# Side-chain swaps in a minibinder against a Streptomyces DUF4262 protein

A tryptophan set in a β-strand marks this site on the target, a DUF4262 domain-containing protein from Streptomyces.

Target sequence, possibly one domain of the protein: MDSITADSRIAAPAYSHEVRWIFDTDGSKPPFAYTVGLGARPGRPYELACAGLPAELACSVLNNAAEQLVTDRLDPAEGLELDDVLIGYTVRLRPVSDTSDFPGMCAPLGEQPPVWQVLWPDVRGRFPGDEDHRDDPHQPLL

Starting 73-residue binder: FPFPNATLRIRKDEEGIVVELRNRRKRGEVIARLIKDFNDPDPGRPTLEVRGREFTQDMFDFLLEILKEELKQ

Folding the sequences together gives this model.
Amino acid sequence: MDSITADSRIAAPAYSHEVRWIFDTDGSKPPFAYTVGLGARPGRPYELACAGLPAELACSVLNNAAEQLVTDRLDPAEGLELDDVLIGYTVRLRPVSDTSDFPGMCAPLGEQPPVWQVLWPDVRGRFPGDEDHRDDPHQPLL
Amino acid sequence: FPFPNATLRIRKDEEGIVVELRNRRKRGEVIARLIKDFNDPDPGRPTLEVRGREFTQDMFDFLLEILKEELKQ
């Protein structure tokens, strides 16, 4: 039994959705990420997106936000803050009005679900649009 | 090969290049795949798809290096 456990090593199960991270190989534009498949869950017809983050952090932000919304029984709303996404900071949700940049997002459902951008703050906890927000690294509004 | 619990798969044809890491043990579940679509009008913009909770930045860096090598032929 120990050899089976050691050889197979317990790995966390894969997500039932995926995260797509879009980037330019030369770094000329800020990257962005979005989920595909979250909106197919019963009672949770939405997808999440974020921008300006490297691949691993973008995936963590989106997956942690999706998990907190479920765990805390929250529906996304403009200005909703989540505190279980980043260590030491909150993130803030913002509706995305132009969803043309998310190829493949609506294919499972046949229609476009609402998309919420997960905003991350500067080192002082300020968000894009807040007074004195430091936009470095740059965080595009999607 | 730096990821002992993963298997590398590379698919290359007229449509593009797919470089992926799969979980070695279970049904070959995809951890992450990096896709270059030759029909995409933006040649500098591949897509990373992530499904595995074990995905890391090092995995992305590795997949990108393999893709760059395959683009050189």

Nothing here is measured in a laboratory: all structures and outcomes are computed.

The binder's fourth strand pairs with the target strand carrying W21 and F23, while the binder's following loop and helix meet target A55, E56 and C59. Each candidate makes swaps in the baseline, the best binder so far, and is carried forward only if it improves on it.

## R11→E

With R11→E in place, the binder is predicted to outperform the starting design and becomes the baseline. Neither side chain at this first-strand position touches the target steadily, so contacts do not explain the gain.

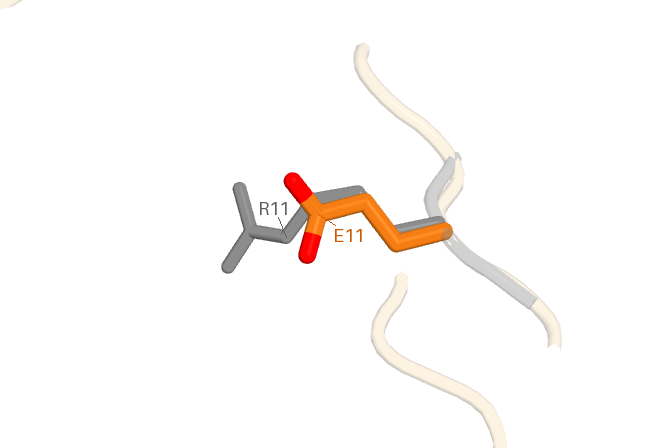
R11→E, with the old side chain gray and the new orange; target residues, blue in other close-ups, are too distant to appear. The close-ups each come from a single predicted structure, whose polar contacts are dashed; the description keeps to bonds found in a majority of the models.

## V50→K

V50→K may render the binder far less potent than the baseline in predicted binding. Binder V50, in the fourth strand, makes a backbone hydrogen bond with target V19 and rests against target C59. The lysine variant cannot be placed reliably, plausibly because a long, charged side chain fits this nonpolar spot poorly.

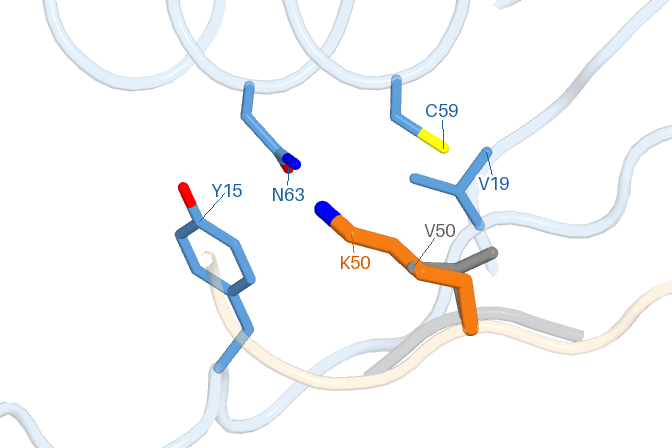
V50→K laid onto the baseline's pose, beside target Y15, V19, C59 and N63.

## R51→E/R53→E

As for R51→E/R53→E, predicted binding ends up far worse. The binder's arginines form salt bridges with target E18 and E67, respectively. Afterward, binder E51 sits near the like-charged target E18, and binder E53 has no steady partner. Acidic side chains probably suit this acidic patch poorly, though the two effects cannot be separated.

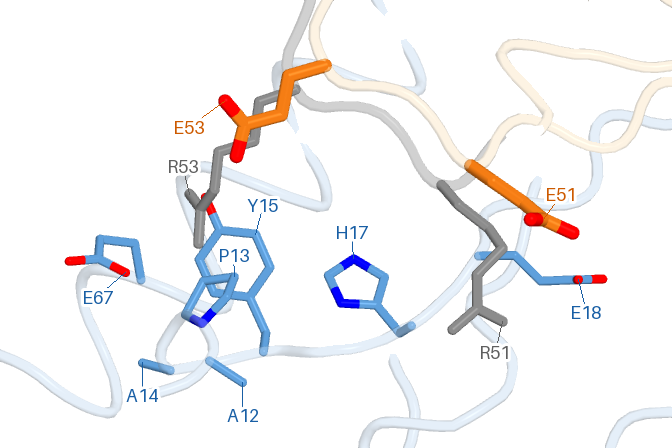
R51→E/R53→E, with target residues including Y15, E18 and E67.

## F55→T

With F55→T in place, the binder is predicted to fall far below the baseline. Binder F55 reaches from a loop onto target A55, E56 and C59, whereas the variant finds no dependable binding position. Small, polar threonine presumably cannot replace the ring's broad cover of this helix.

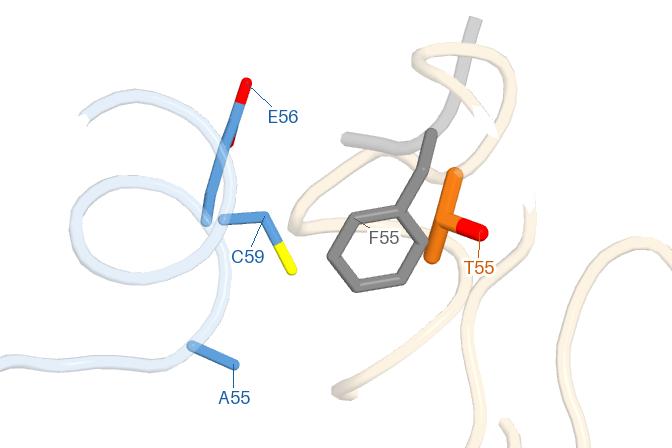
F55→T beside target A55, E56 and C59.

## F60→A/I66→V

F60→A/I66→V is expected to render the binder less potent. In the binder's helix, F60 contacts target W21, F23 and A55, while alanine only grazes the last. Binder position 66 has no steady contact either way, making lost aromatic packing the likelier cause, although it is not isolated.

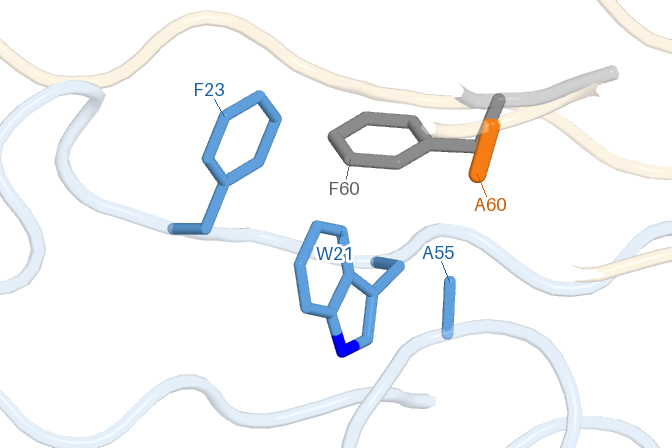
F60→A beside target W21, F23 and A55.

## N5→S/L48→I

With N5→S/L48→I, the binder ends up binding far worse in the prediction. Either residue at binder strand position 48 lies against target W21 and hydrogen-bonds to its backbone, and binder loop position 5 has no lasting contact. The unchanged contacts leave the drop unexplained, and neither swap can be singled out.

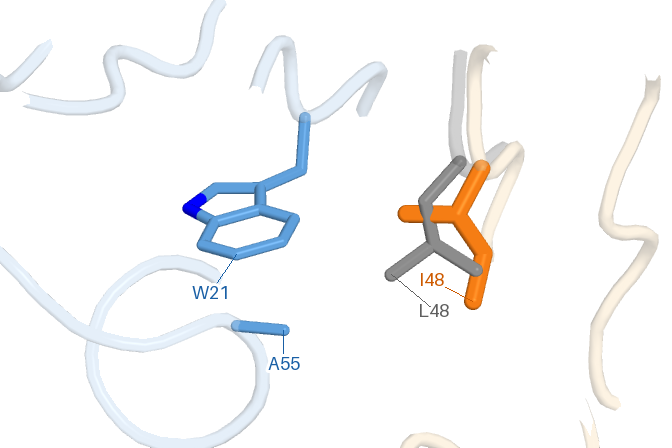
L48→I beside target W21 and A55.

## F60→W

Carrying F60→W, the binder is predicted to underperform the baseline by a wide margin. Tryptophan still meets target W21 and F23 but loses A55, and binder Q57 loses its hydrogen bond to the target E56 backbone. The larger ring may shift the binder's helix away from the target's.

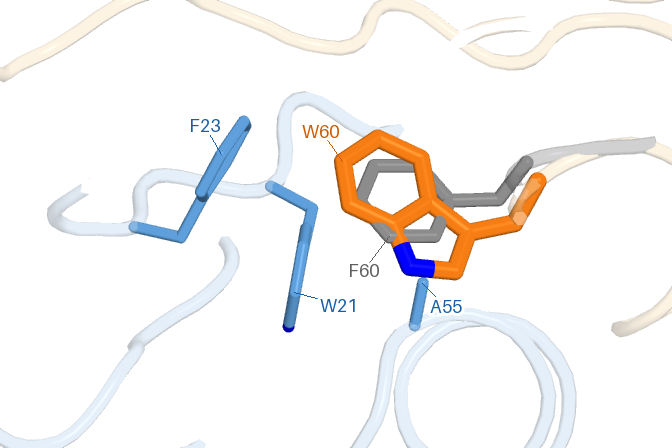
F60→W beside target W21, F23 and A55.

## P4→H/R51→Y

P4→H/R51→Y may render the binder less potent, according to the prediction. Binder Y51 keeps the backbone bond to target Y15 but replaces the salt bridge to target E18 with a hydrogen bond. Binder K26 and E49 lose contacts with target A12 and E18, respectively, which may contribute. Binder loop position 4 makes no steady contact.

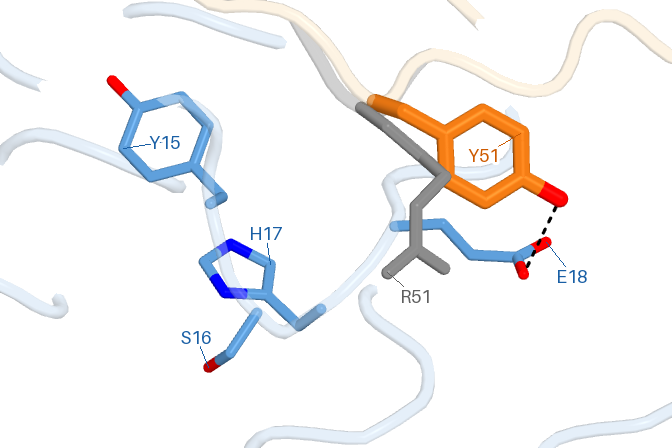
R51→Y beside target Y15, S16, H17 and E18.

## G44→N/R51→F

As for G44→N/R51→F, the binder is predicted to bind about as well as before. Binder F51 still lies against target E18 but loses the salt bridge and the bond to target Y15. Binder N44 forms backbone hydrogen bonds with target T25, which glycine only brushes, so gain and loss may cancel.

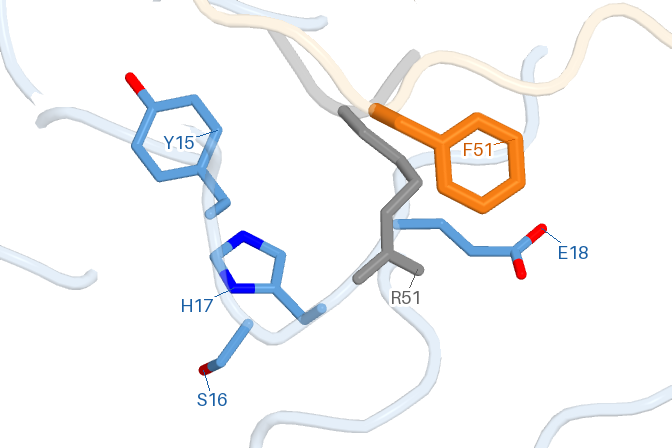
R51→F beside target Y15, S16, H17 and E18.

## D42→K/R53→W

With the loop swaps D42→K/R53→W in place, the binder is predicted to underperform the baseline. Binder K42 gains a salt bridge to target D101. Binder W53 rests on target A12 and P13, but lacks arginine's bridge to target E67 and bond to the P13 backbone. Hydrogen bonds to target A12 and Y15 also disappear, and these polar losses may outweigh the gain.

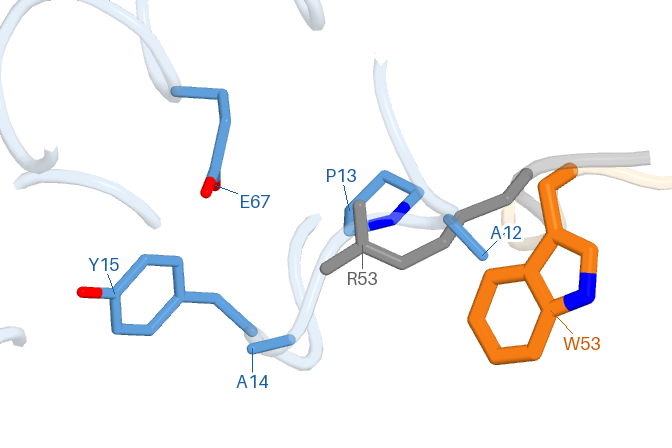
R53→W beside target A12, P13, A14, Y15 and E67.

## G44→K/E49→R

G44→K/E49→R is expected to render the binder more potent, and this candidate becomes the baseline. Binder K44 replaces glycine's faint contacts with a backbone bond to target T25 and a salt bridge to target D26. Binder R49 removes a like-charge pairing with target E18, but trades a salt bridge with target R20 for another such pairing.

Nearby, binder R53 gains a hydrogen bond to target N64, while bonds to target A12, P13 and Y15 are lost. A better anchored loop or reduced repulsion at target E18 could explain the gain, but neither swap is isolated.

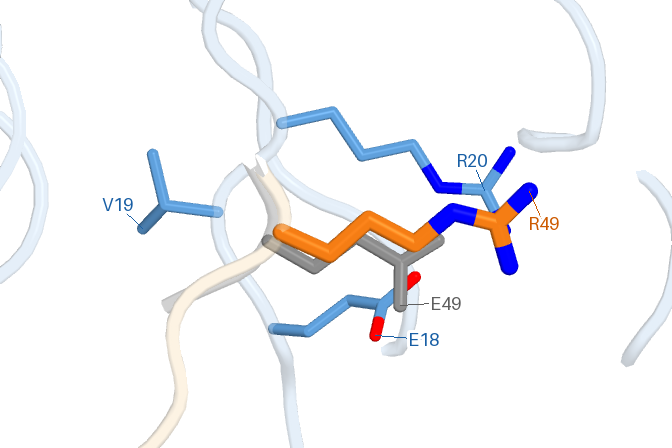
E49→R beside target E18, V19 and R20.

## T47→S/V50→M

After T47→S/V50→M, predicted binding ends up far worse. Binder T47 leans on target I22, which serine only skims. Binder M50 keeps valine's contacts and adds packing against target V19, but binder F55 loses target C59. Crowding by methionine, thinner packing by serine, or both may be responsible, despite new hydrogen bonds to target H17 and N63.

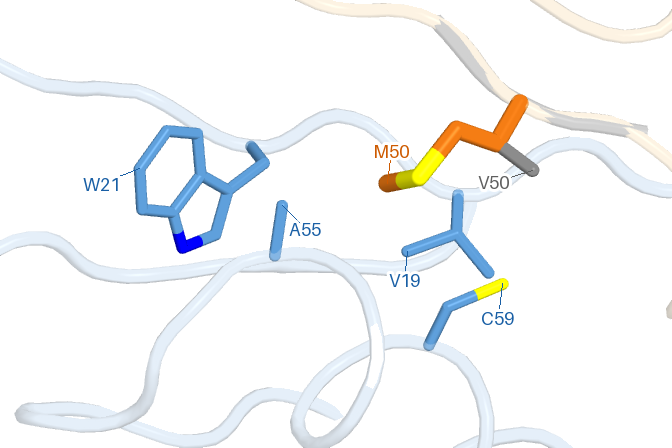
V50→M beside target V19, W21, A55 and C59.

## T47→I

With T47→I in place, the binder is predicted to match the baseline, which stays unchanged. Both side chains are β-branched, a shape suited to strands, and both rest on target I22. Binder R49 gains a salt bridge to target E18 without evident benefit.

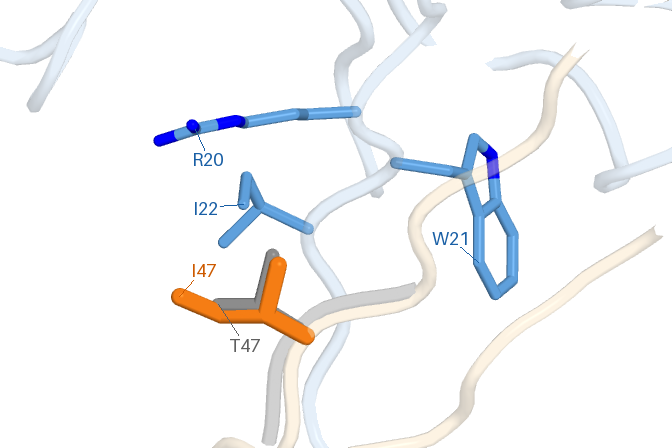
T47→I beside target R20, W21 and I22.

## P46→L/T47→I

P46→L/T47→I may render the binder more potent, the prediction indicates, and both swaps enter the baseline. Binder L46 retains proline's packing against target F23 and T25 and adds a backbone hydrogen bond with F23, while binder I47 stays on target I22.

Since T47→I alone is neutral, the gain points to P46→L, at least in this pairing. Proline lacks a backbone amide hydrogen, so replacing it probably lets the strand pairing extend.

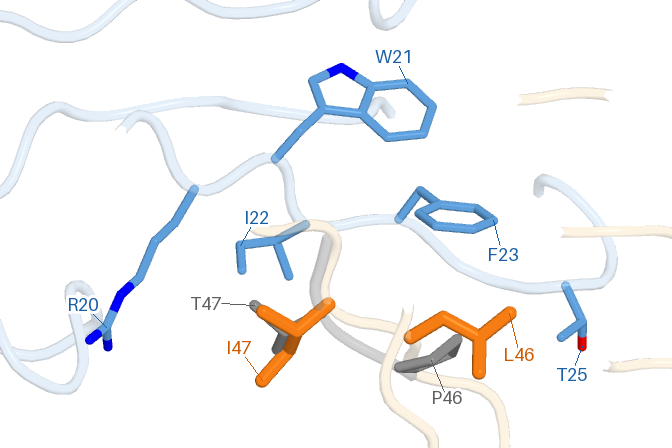
P46→L/T47→I beside target R20, W21, I22, F23 and T25.

## R51→H/F55→I

As for R51→H/F55→I, the binder ends up with weaker predicted binding. Binder H51 contacts target E18 in place of arginine's hydrogen bonds to the target Y15 and S16 backbone. Binder I55 scarcely reaches target A55, E56 and C59, and binder R53 loses target N63. Losing the phenyl ring may matter, as F55→T also suggests.

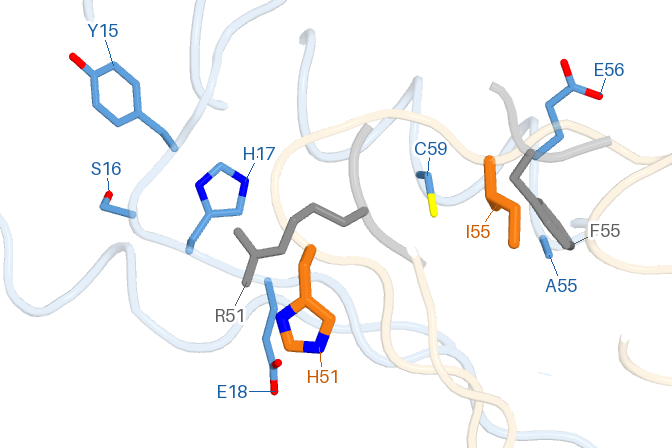
R51→H/F55→I, with target residues including Y15, E18, A55, E56 and C59.

## R49→Y

With R49→Y in place, the binder matches the baseline in predicted binding. Tyrosine lies across target E18 and R20 as arginine does, without the attraction to one or repulsion from the other. Positive charge therefore seems dispensable here.

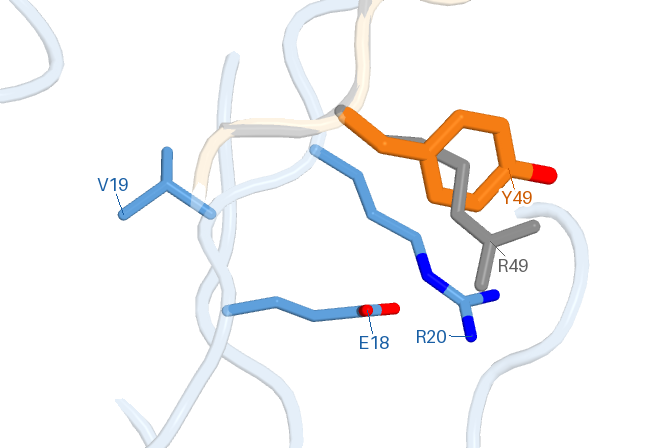
R49→Y beside target E18, V19 and R20.

## Q57→R

Q57→R is expected to leave the binder about equally potent. At this helix position, arginine exchanges hydrogen bonds with target E56 for a salt bridge. Binder F55 and F60 lose packing against target C59 and A55, respectively, perhaps offsetting the new attraction.

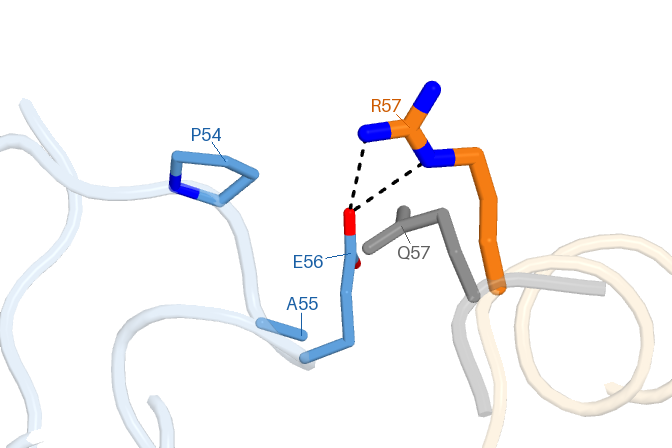
Q57→R beside target P54, A55 and E56.

## K44→Y

As for K44→Y, predicted binding ends up about the same. Tyrosine preserves the packing against target D24 and D26 and the backbone bond with target T25. Those contacts appear to matter more than the lost salt bridge to target D26.

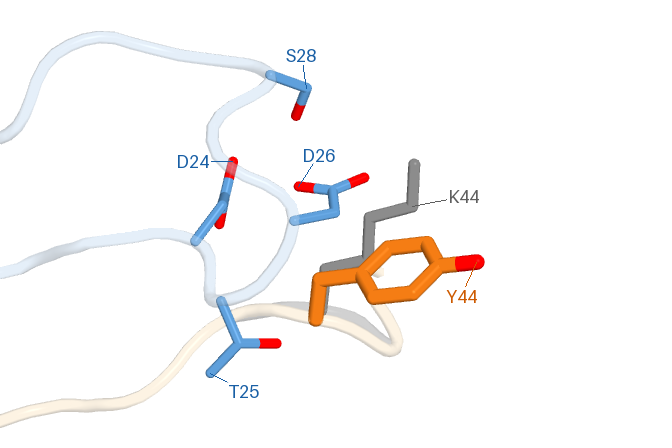
K44→Y beside target D24, T25, D26 and S28.

## R11→E/G44→K/P46→L/T47→I/E49→R

The best design overall carries these five swaps. It has a confidently modelled interface and is predicted to bind far better than the start.

Final sequence: FPFPNATLRIEKDEEGIVVELRNRRKRGEVIARLIKDFNDPDPKRLILRVRGREFTQDMFDFLLEILKEELKQ

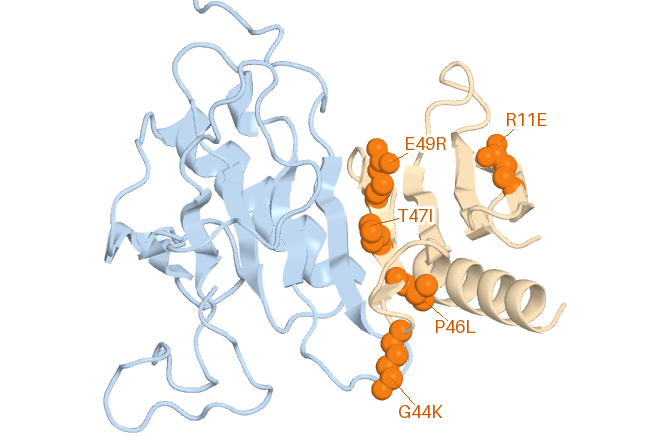
The final complex, with the target pale blue, the binder pale orange and side chains that differ from the start as orange spheres.

The predictions favor a binder whose backbone pairs along target V19, W21, F23 and T25, through binder positions 50, 48, 46 and 44, respectively. Leucine is preferred to proline at binder 46, threonine or isoleucine serves at 47, and lysine or tyrosine at 44.

They also favor closely fitted hydrophobic side chains: binder V50 and F55 against target C59, and binder L48 and F60 against target W21. Every candidate altering one of these four fares worse, though several carry a second swap. Around this core, arginine is favored at binder 53, near target N63, N64 and E67, while binder 49 accepts arginine or tyrosine and 57 glutamine or arginine. Arginine is a reasonable choice at binder 51, though never tested in isolation.

The clearest things to avoid in the binder, by prediction, are lysine at 50, threonine at 55, tryptophan at 60, and paired glutamates at 51 and 53.